# Minibinder design review: the kringle domain of human tissue-type plasminogen activator

Target sequence: CYEDQGISYRGTWSTAESGAECTNWNSSALAQKPYSGRRPDAIRLGLGNHNYCRNPDRDSKPWCYVFKAGKYSSEFCSTPAC

Starting binder: QMTFRSPEELLSFSRRYLAFLRERGGTAEDLERLRAAAFRFSSENPSHESRKALDTVYDLVAEYEAQ

Predicted complex (target, then binder):
Amino acid sequence: CYEDQGISYRGTWSTAESGAECTNWNSSALAQKPYSGRRPDAIRLGLGNHNYCRNPDRDSKPWCYVFKAGKYSSEFCSTPAC
Amino acid sequence: QMTFRSPEELLSFSRRYLAFLRERGGTAEDLERLRAAAFRFSSENPSHESRKALDTVYDLVAEYEAQ
Repeated sequence: CYEDQGISYRGTWSTAESGAECTNWNSSALAQKPYSGRRPDAIRLGLGNHNYCRNPDRDSKPWCYVFKAGKYSSEFCSTPAC
Repeated sequence: QMTFRSPEELLSFSRRYLAFLRERGGTAEDLERLRAAAFRFSSENPSHESRKALDTVYDLVAEYEAQ
């Protein structure tokens, strides 16, 4: 589970609310996105070589990029709040 | 200056700015300034809509670079 907005969440939940599997933050498909595991500050933001839900931009809860309808978009994760 | 009051304002400006650069030939520095301004807006106004707008700006810049 995540506390507050999940800004500090570092668990292993990897499924978006739609049921779609989160994309690995280091994927080349995310290289052109504002948040990827390739950022210089990726470690501080909890991003890296994994597909776990994170909250790098202080949104209301953890999210990830998913591939749907031929494109990558961000979705909130189904990670339960504590 | 590149400052915005809403995600809609950011997107509208970004589209017009990129159209302007397409006409005159934009530089990598021009594109980075837009990305940095969008990122700053999102950081200052955390929300789902701000993140979606930021994603869109980055996609638009990537499309510009691909041409």

All structures and outcomes here were computed predictions, with nothing measured in the lab.

## The target's D57–D59 loop

The first step made P46Q/S47K/R51I in the starting binder, and the variant was predicted to bind far more weakly than this parent. Binder R51, on helix 3, had formed salt bridges with target D57 and D59, lain against target W63 and hydrogen-bonded to target S74. In the binder's preceding loop, P46 had rested on target R58 and S47 had grazed target D59. The variant had no reliable placement. Losing the arginine was a plausible cause, but this step could not separate the three replacements.

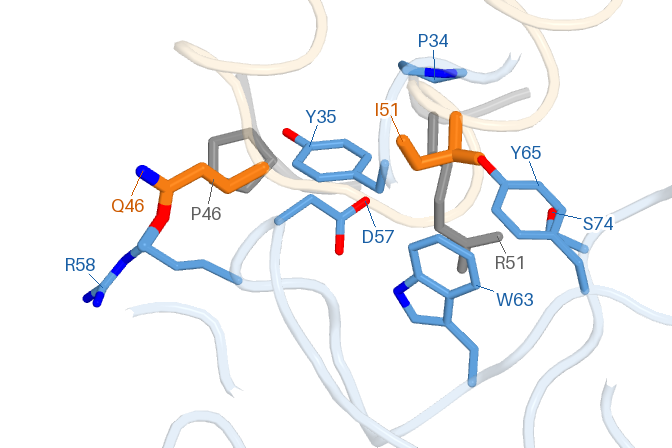
R51I and P46Q near target D57, R58 and W63, with old side chains in gray, new ones in orange and target residues in blue. Here and below, any dashes link polar atoms that lie close in one sampled model; the text follows the consensus of the predictions, so the two can differ.

The modeled complex suggested that R51E alone greatly loosened binding relative to the parent. Glutamate put a negative charge where arginine had paired with two target aspartates, and no convincing binding mode remained. Lost salt bridges and added repulsion probably both contributed, and the starting binder stayed the parent.

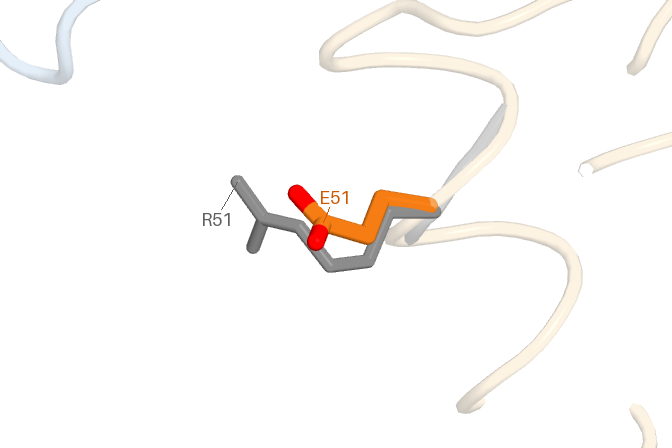
R51E, with the old binder laid onto the new pose and no target residue near enough to draw.

## The periphery and the target's K33–P34 edge

Against the target, the E49A variant was predicted to perform better than the parent. Neither side chain at this helix 3 position made lasting contact with the target. Nearby, however, binder H48 gained a hydrogen bond to target D59, and binder K52 gained hydrogen bonds to target S74, including its backbone. Removing a negative charge near an acidic loop may have helped, as may alanine's preference for helices. E49A was carried forward.

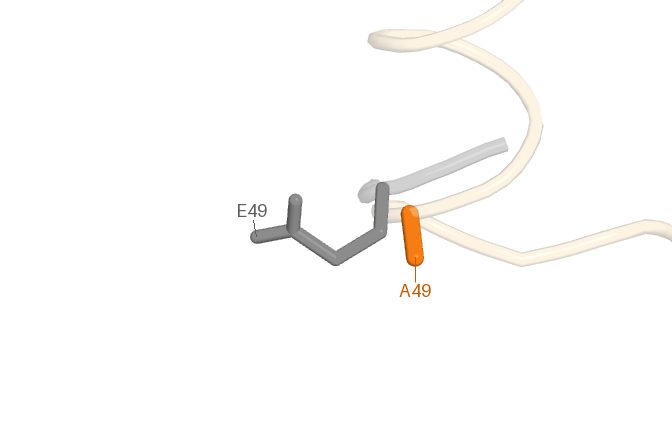
E49A, with no target residue close enough to show.

After F20E, the binder was expected to hold the target about as tightly as the parent did. Position 20, on binder helix 1, lay outside the interface with either residue, which probably explained the tolerance for a new charge. A hydrogen bond from binder K52 to target S74 disappeared at no evident cost. The parent was kept.

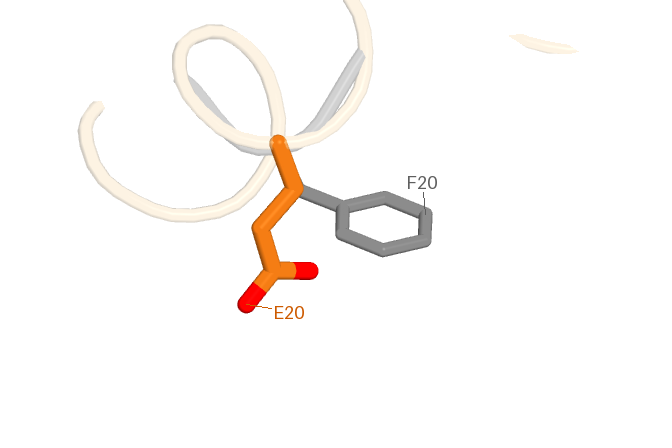
F20E, with no target residue within drawing range.

The F20E/Y58W/V61A variant was no different from the parent in predicted binding. Tryptophan at binder position 58 lay against target K33 and P34 just as tyrosine had, suggesting that either ring could cover the lysine's aliphatic stem and the proline. Binder positions 20 and 61 had no persistent contacts before or after. Binder R51 lost its packing against target D57, and binder K52 a hydrogen bond to target S74. The variant was set aside.

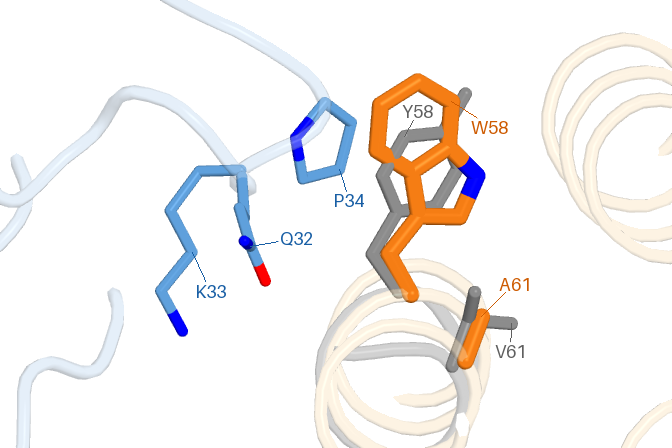
Y58W and V61A beside target Q32, K33 and P34.

Modeling suggested that R24N left binding unchanged from the parent. Neither residue at this helix 1 site engaged the target steadily. Elsewhere, binder E65 gained a hydrogen bond to target Q32 while binder K52 lost one to target S74. The replacement was not adopted.

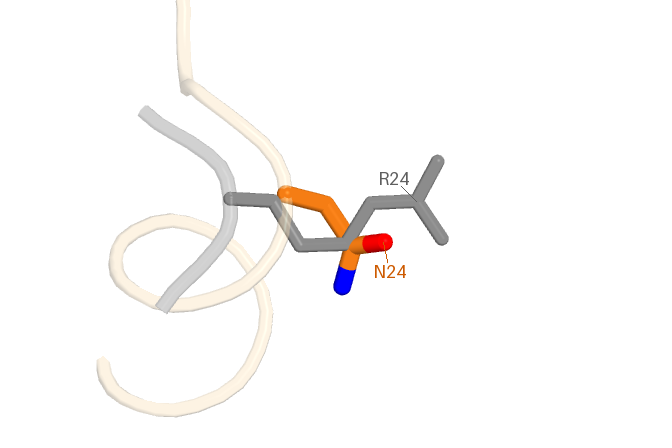
R24N, with no target residue near enough to appear.

## Target S74 and the surroundings of the acidic loop

The K52T variant performed on par with the parent in the prediction. Lysine had hydrogen-bonded to target S74, whereas the shorter threonine only brushed it. Other contacts shifted both ways: binder D55 settled against target P34 and Y65, for example, while binder H48 lost a hydrogen bond to target D59. The lysine's bonds thus appeared dispensable, although the parent stayed as it was.

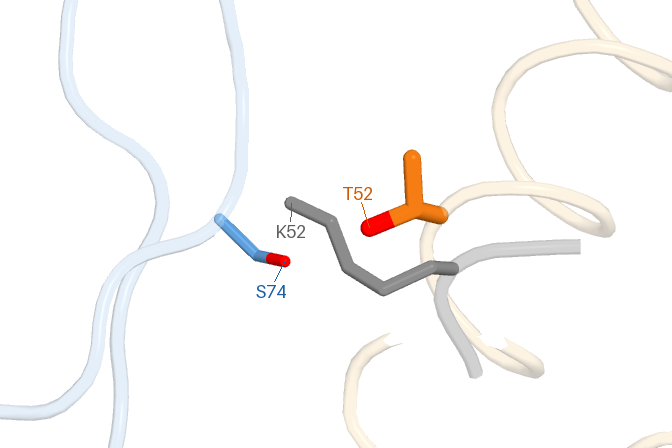
K52T next to target S74.

After P46R/K52Q/Y64V, the binder was predicted to hold the target far more loosely than the parent did. Where binder P46 had nestled against target R58, arginine brought two positive charges together. The backbone hydrogen bonds from binder S43 to target R58 and from binder H48 to target D59 were also lost. Binder Q52 only skimmed target S74, much like the harmless threonine, and binder position 64 had no stable contact either way. Repulsion at position 46 was therefore the likeliest cause, though it was not isolated. The variant was dropped.

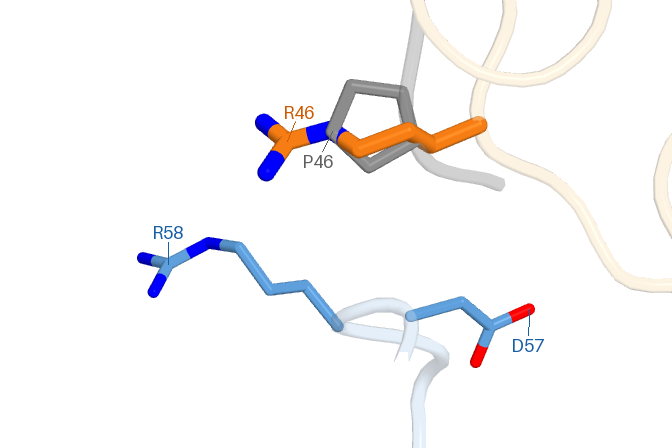
P46R beside target D57 and R58.

The modeled complex indicated that F39V/H48Y/L54F loosened binding sharply compared with the parent. Binder F39, on helix 2, had covered target P34, Y35 and R39, with binder L54 also touching that proline. Binder H48 had hydrogen-bonded to target D59 and leaned on target F76. Shrinking one side chain while enlarging two may have spoiled the fit, but the variant could not be placed with confidence and no single replacement could be blamed. None was retained.

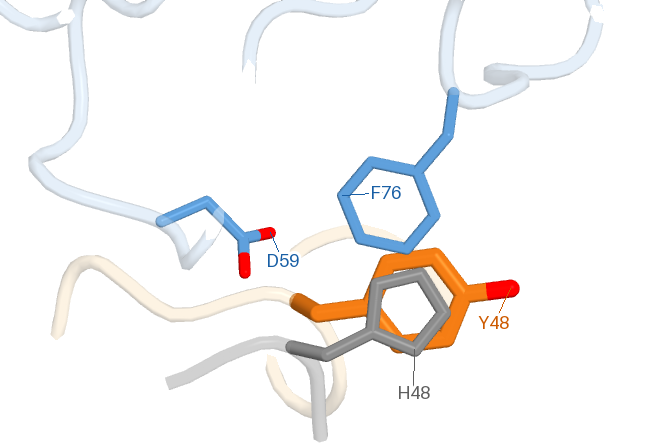
H48Y with target D59 and F76.

Against the target, the R51Y variant was computed to perform far worse than the parent, and it was discarded. No dependable bound arrangement emerged. Tyrosine could in principle pack against target W63, but it could not reproduce arginine's salt bridges to target D57 and D59. Together with R51E, this suggested that the site needed a long, positively charged side chain.

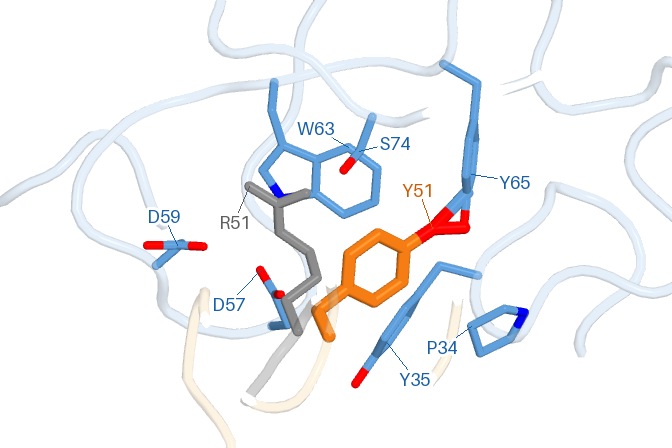
R51Y among target Y35, D57, D59, W63, Y65 and S74.

After F20E/K52T/Y64L, the binder was expected to grip the target more tightly than the parent did. None of the new residues touched the target consistently, and the bonds from binder K52 to target S74 were gone. Binder H48 traded a hydrogen bond to target D59 for one to the backbone of target S74, and binder R51 gained packing against that serine. Binder D55 lost its bond to the serine but met target P34.

These exchanges did not clearly explain the gain. F20E and K52T had each been neutral alone and Y64L was never tried alone, so either the leucine or the combination could have been responsible. All three were carried forward.

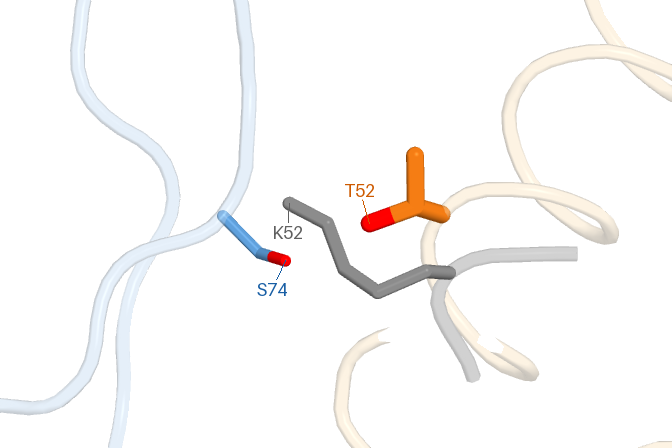
K52T alongside target S74.

## The binder's helix 3 face and flanking contacts

The S50N/V57A/Y58W variant was predicted to be a stronger binder than the parent, and it became the new parent. Binder W58 kept tyrosine's contacts with target K33 and P34, while binder positions 50 and 57 remained without regular partners on the target. Binder D55 lost its packing against target P34. The contacts offered no explanation for the improvement.

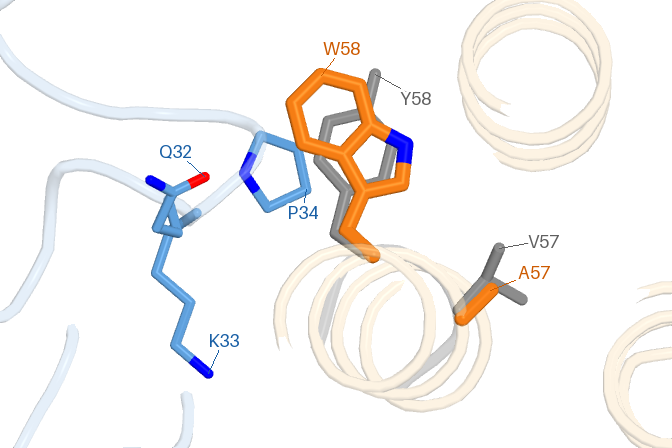
Y58W and V57A near target Q32, K33 and P34.

The modeled complex suggested that the reversion W58Y did not change binding relative to the parent. Tyrosine again covered target K33 and P34, and binder D55 regained its contact with that proline. Since the two rings seemed interchangeable, the preceding gain more likely came from S50N, V57A or both. The parent kept W58.

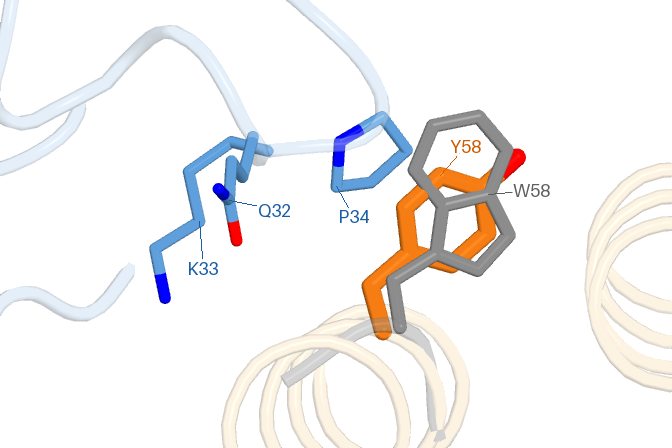
W58Y with target Q32, K33 and P34.

The F39M/S47H/D59E variant performed far worse than the parent in the prediction and was not kept. In the parent, binder F39 had lain across target P34, Y35 and R39, binder S47 had lightly touched target D59, and the binder's own D59 had formed a salt bridge with target K33. The variant had no trustworthy pose. Loss of the aromatic ring, added bulk in the loop or a longer acidic side chain could each have contributed.

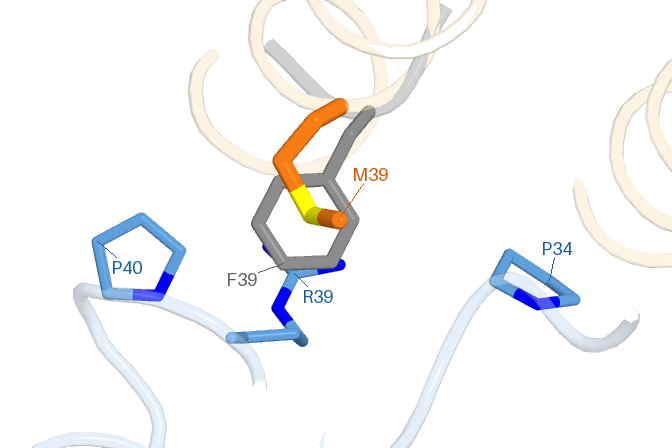
F39M near target P34, R39 and P40, with the old binder laid onto the new pose.

After L10A/P46R/W58F, the binder's predicted hold on the target was far looser than the parent's, and the parent stood. Binder P46 had contacted target R58 and binder W58 had covered target K33 and P34, but the new complex was too uncertain to interpret. P46R may again have repelled target R58. However, W58F was not tested separately, and trimming binder L10, which had no sustained target contact, could have disturbed the fold.

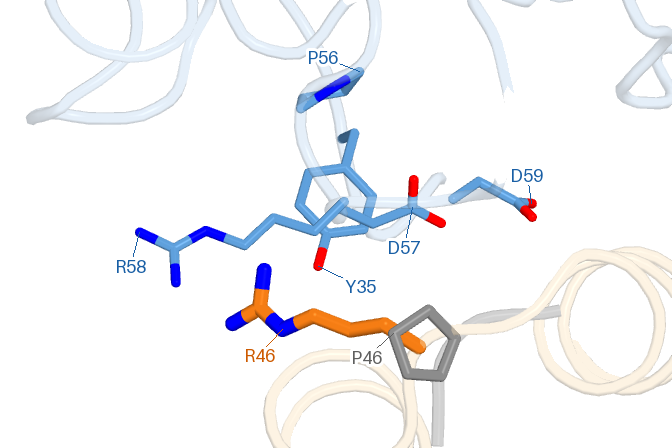
P46R among target Y35, P56, D57, R58 and D59.

## The whole interface

The best design carried F20E/E49A/S50N/K52T/V57A/Y58W/Y64L. It was predicted to bind far better than the starting binder, with moderate confidence in the modeled interface.

Final binder: QMTFRSPEELLSFSRRYLAELRERGGTAEDLERLRAAAFRFSSENPSHANRTALDTAWDLVAELEAQ

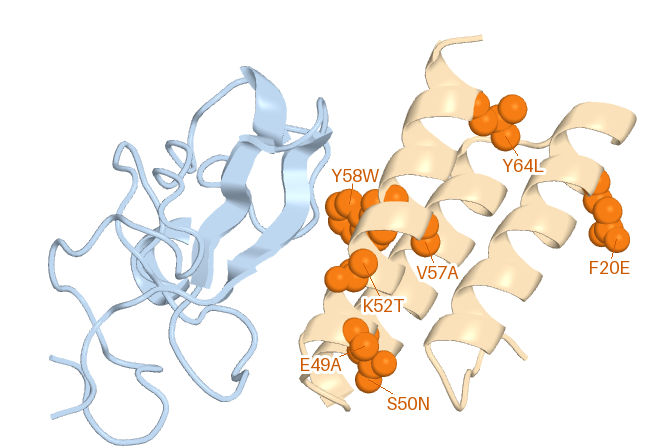
The final complex, with the target in pale blue, the binder in pale orange and side chains that differ from the start as orange spheres.

Most clearly, the predictions favored arginine at binder position 51, bridging target D57 and D59 beside target W63. They accepted either tyrosine or tryptophan at binder position 58 against target K33 and P34. Gains came with replacements mostly outside the direct contacts.

The favored designs also kept aromatic F39 and aliphatic L54 over target P34, compact, uncharged P46 against target R58, hydrogen-bonding H48 near target D59 and F76, and acidic binder D59 opposite target K33. These positions were changed only in groups, so their individual needs remained less certain. Binder D55, hydrogen-bonded to target Y65, was never varied.

The predictions argued against glutamate or tyrosine at binder position 51 and, more tentatively, against a positive charge facing target R58 or loss of the ring at binder position 39.